The target is an MmgE/PrpD family protein from an Acidimicrobiaceae bacterium.

Target sequence: MTEGGNTVGTVLVAPREVLDLVYRCARVAGLDTGSADRAARNVTAAEVGYGSALGVFCQALGDSGTLKQSFVDGPDVLAIAEVKARLSGSAEARLPAPTPVAALALVVDEIRGRGLGVSGIPDDADGCTMVDRLAVGGPAQLRTVDSVAHTAASREGVRVDAIALNQATEFAHGFLVPEAILDAAEI

Starting minibinder sequence: SPSFPEIVLEHAARLMKIFEENGNKLGEKAVDEMEKELIKMMKHMRDAGIPHGKTERGALILVDYFATLSKPNYDPEEVERLEEELEELMKQ

Every structure and binding outcome here is a computed prediction, not a laboratory measurement.

## V63W

We begin on the binder's third helix, where V63 rests against the target's R86 and L87. With V63W in place, the binder is predicted to fall far short of the starting design. It has no reliable placement on the target, which suggests that tryptophan is too bulky here. The starting design remains the current lead.

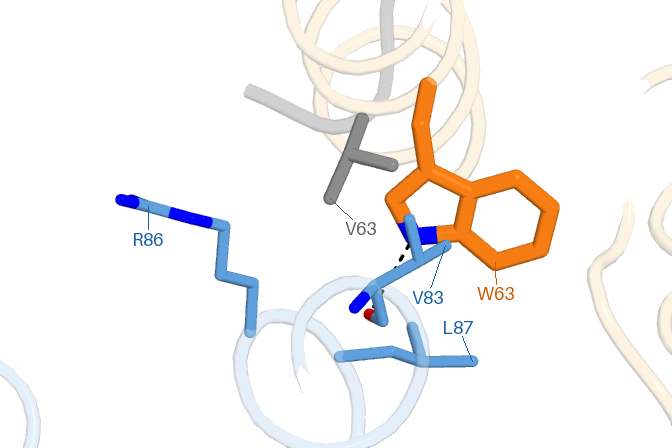
V63W beside target V83, R86 and L87, with the old side chain in gray, the new one in orange and the target's residues in blue. These views use one predicted model apiece and draw its polar contacts as dashes; a bond that most other predictions lack is treated as absent in the text.

## D64I

Next door, D64I replaces an aspartate that only grazes target R86. We would expect this mutant to bind more weakly than the current lead. Its position becomes uncertain, perhaps because even a loosely placed negative charge helps beside an arginine. We keep D64.

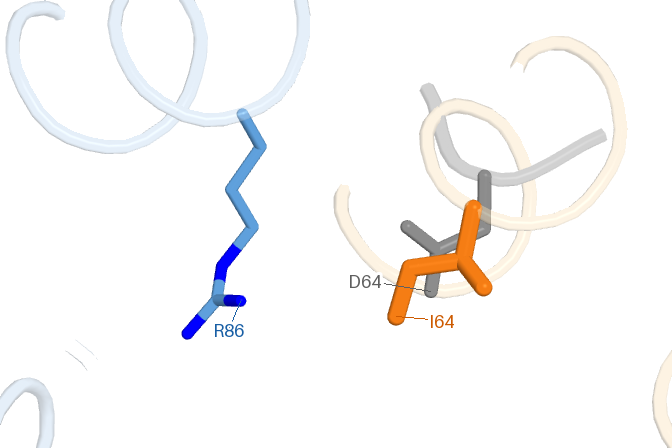
D64I beside the target's R86.

## E56K

Binder E56, also on helix 3, forms a salt bridge with target R38, touches A79 and lies near the similarly charged E110. With E56K, the predicted grip is far worse. No clear binding arrangement emerges. A plausible reason is that the target's nearby arginines repel lysine, and we leave this substitution behind.

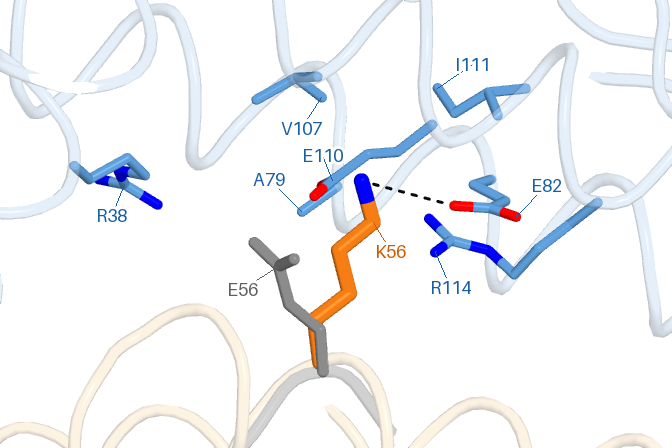
E56K among target residues including R38, A79, E82, E110 and R114.

## L60F

One turn along, binder L60 lies against target E82 and R114. With L60F in place, the modelled binder appears to underperform the current lead. Its contacts cannot be read with confidence, but a rigid ring may fit between those long side chains less easily than leucine does. L60 stays.

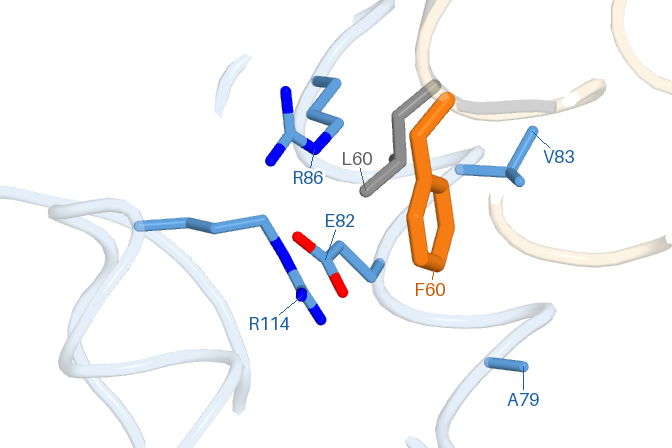
L60F with target A79, E82, V83, R86 and R114.

## V63A

Now V63A trims the valine that meets target R86 and L87. We would expect this mutant to bind far more tightly, and it becomes the current lead.

The alanine still touches L87. Elsewhere, binder L26 now reaches L87 too, and binder E35 gains a salt bridge with target K84, although binder E56 comes near the like charge of target D76. The likely explanation is that a smaller side chain lets the surrounding surfaces settle together.

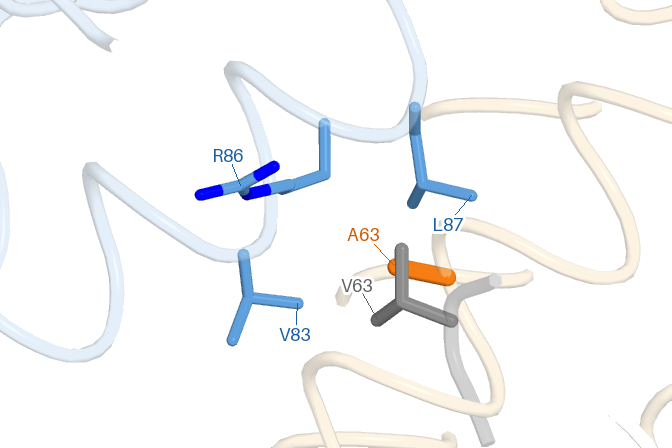
V63A facing target V83, R86 and L87.

## D64Y

In the current lead, binder D64 makes a salt bridge with target R86. With D64Y, the computed grip is much worse, so we retain aspartate. The mutant finds no dependable docking position. Tyrosine, like isoleucine, removes the charge and adds bulk, and either could be responsible.

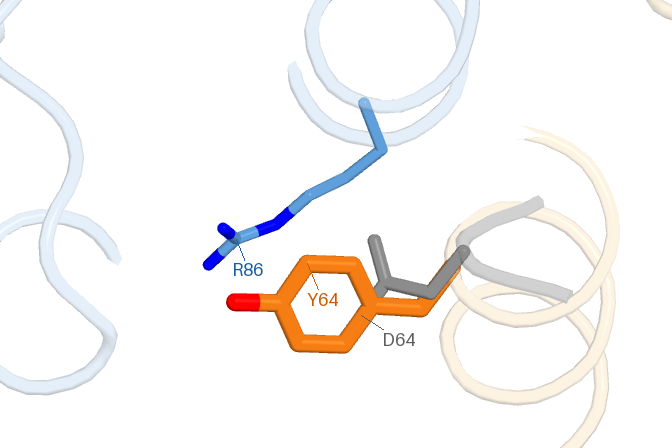
D64Y next to the target's R86.

## V31W

Over on helix 2, binder V31 touches target S88. With V31W in place, the binder is predicted to trail the current lead by a wide margin. How it would sit is unresolved, but the large indole ring probably crowds this end of the target helix. We keep valine.

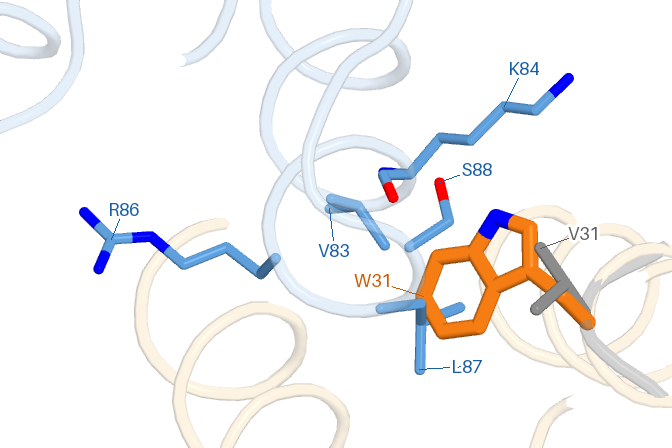
V31W, laid onto the earlier design's pose, with target V83, K84, R86, L87 and S88.

## L26I

Binder L26 reaches from a loop to target L87, and L26I moves the branch point of its side chain. We would expect this mutant to bind about as tightly as the current lead.

Isoleucine keeps the contact, and binder A67 also meets L87, while the salt bridge from binder E35 to target K84 disappears. Either hydrophobic residue seems to serve, and we stay with leucine.

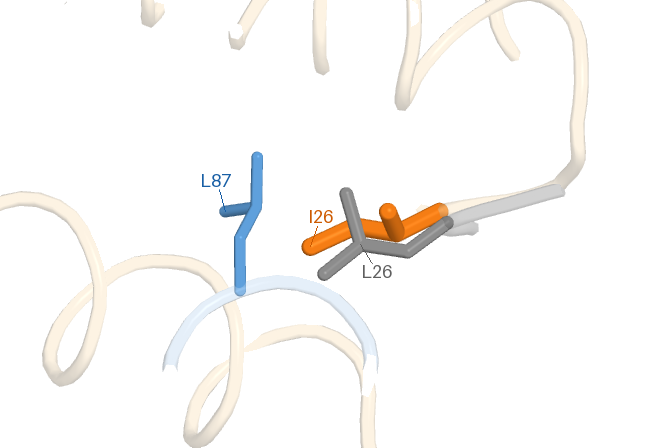
L26I beside the target's L87.

## H52F

Back on helix 3, binder H52 leans against target G34 and R38 and hydrogen-bonds to that arginine. With H52F, the predicted grip is about the same.

Phenylalanine gives up the hydrogen bond but touches G34, R38 and now S35 of the target, and binder E56 is no longer close to target D76. These changes may offset one another, or a ring covering the patch may be enough. We keep histidine.

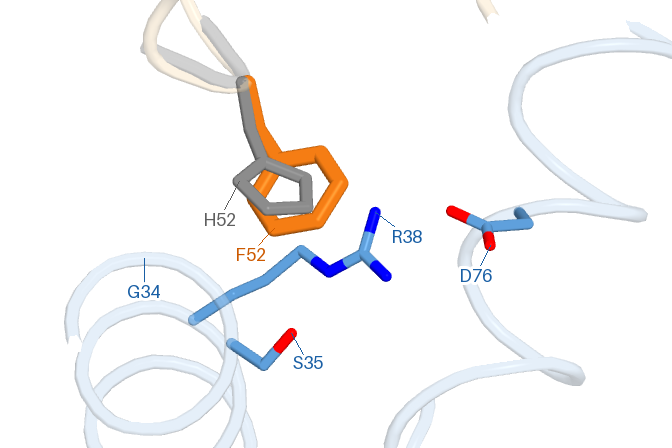
H52F with target G34, S35, R38 and D76.

## A63Y

Binder A63 touches target L87 with a side chain that is just a methyl group. With A63Y in place, the modelled binder appears to fall far below the current lead. It has no well-defined seat on the target. As with tryptophan, the ring probably holds the helices apart, so alanine stays.

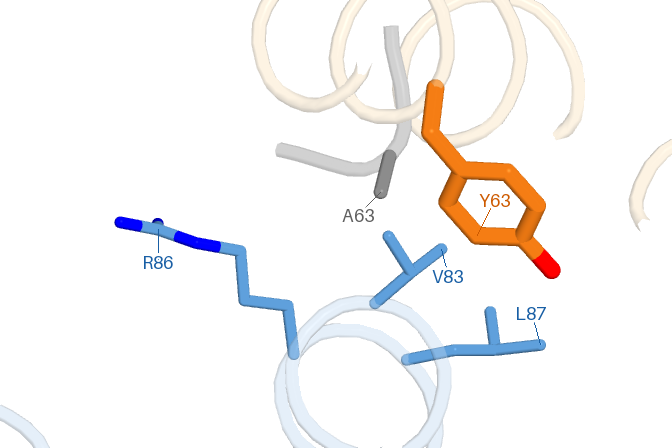
A63Y facing target V83, R86 and L87.

## E56Q

Binder E56 still pairs with target R38 and touches A79, while lying near the negative D76. E56Q removes its charge and keeps roughly its shape. We would expect this mutant to bind more tightly, and it becomes the current lead.

The salt bridge goes, but glutamine stays against target A79 and hydrogen-bonds both to its backbone and to target E82. Binder A59 gains contact with target V83, and binder A63 with target R86. A neutral amide seems to suit a neighbourhood that holds both kinds of charge. This also suggests that lysine's trouble went beyond losing the salt bridge.

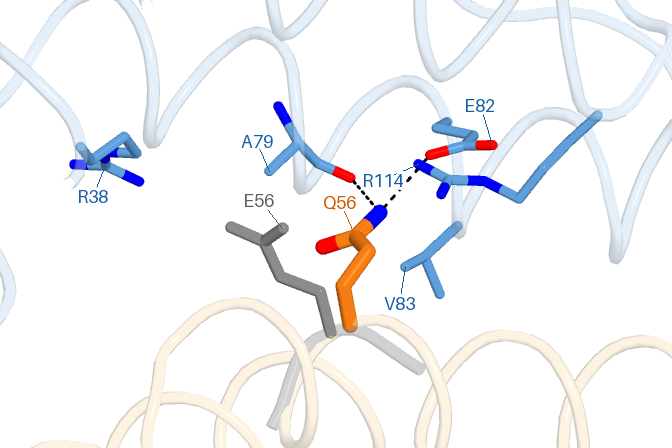
E56Q among target R38, A79, E82, V83 and R114.

## G53D

Binder G53, on helix 3, has no consistent contact with the target. With G53D, the computed grip is essentially unchanged. Aspartate finds no lasting partner either, which is probably why the added charge matters so little. We do not carry it forward.

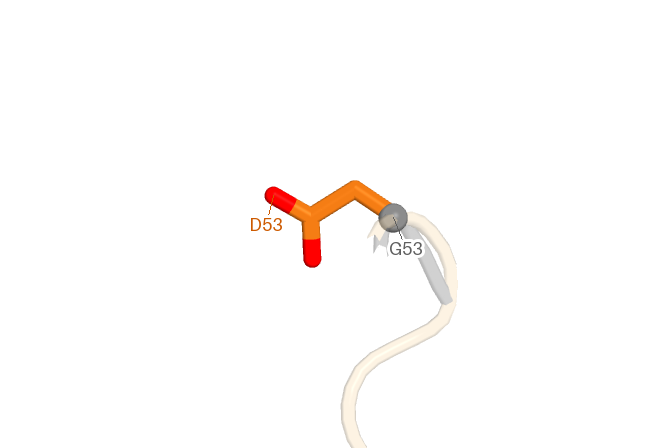
G53D, with no target residue close enough to be drawn.

## L60E

Binder L60 now nestles among target E82, V83, R86 and R114. With L60E in place, the binder is predicted to do far worse than the current lead.

Glutamate touches R86 and forms a salt bridge with R114, but it also brings negative charge beside E82. The contacts from binder A59 to target V83 and from binder A63 to target R86 are lost. Repulsion and poorer hydrophobic packing likely outweigh the new charge pair. Together with L60F, this suggests that both leucine's shape and its nonpolar surface matter, and we keep it.

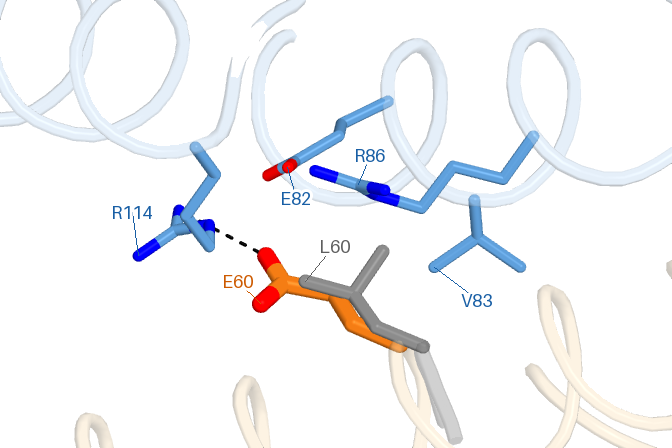
L60E among target E82, V83, R86 and R114.

## A63R

A63R puts a long, positive side chain where alanine now meets target R86 and L87. We would expect this mutant to bind far more weakly than the current lead, and we set it aside. Its bound position is unclear. Size again offers an explanation, possibly compounded by repulsion from R86.

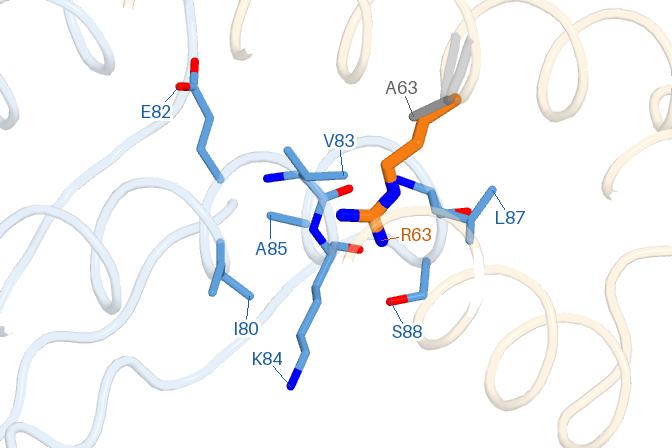
A63R, laid onto the earlier design's pose, with target residues including E82, V83, K84 and L87.

## A63L

A63L replaces that same alanine, against target R86 and L87, with a medium-sized hydrophobic residue. With this substitution, the predicted grip is far worse.

Leucine does reach target V83 and L87, but binder V31 loses target S88, and binder A59 loses target V83. It seems to make its own contacts by pushing other parts of the interface apart. Alanine stays.

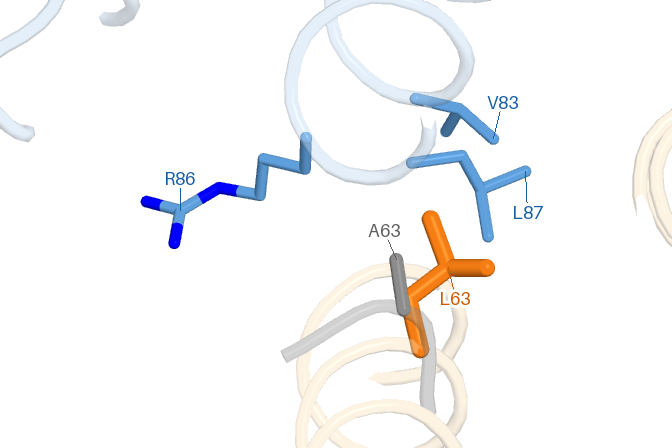
A63L facing target V83, R86 and L87.

## What this target wants

The best design overall carries V63A and E56Q. It is predicted to bind far better than the start, with a confidently modelled interface.

Final sequence: SPSFPEIVLEHAARLMKIFEENGNKLGEKAVDEMEKELIKMMKHMRDAGIPHGKTQRGALILADYFATLSKPNYDPEEVERLEEELEELMKQ

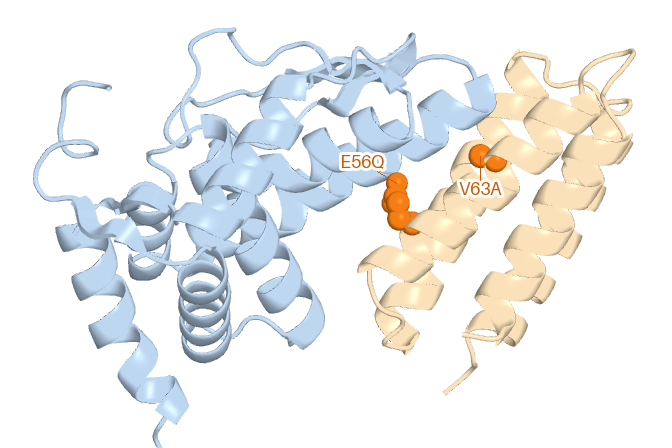
The final complex, with the target in pale blue, the binder in pale orange and the side chains changed by V63A and E56Q as orange spheres.

The predictions favor a close, largely hydrophobic fit along the target helix from D76 to S88. From binder helix 2, L38, I39 and M42 cover target I80 and V83, while E35 meets target K84 and R46 pairs with target D76, though none of these was varied. On helix 3, the strongest preference is for a small residue at 63, where alanine beats all five larger side chains. Position 60 favors leucine over a ring or an acid, despite its charged neighbours.

Among the polar contacts, the predictions favor a neutral hydrogen-bonding glutamine at binder position 56, facing target A79 and E82, and an aspartate at 64, paired with target R86. There is more freedom at binder positions 26, 52 and 53, which tolerate isoleucine, phenylalanine and aspartate respectively. What the predictions tell us to avoid is bulk at 31 or 63, positive charge at 56, negative charge at 60, and trading the acid at 64 for a larger uncharged side chain.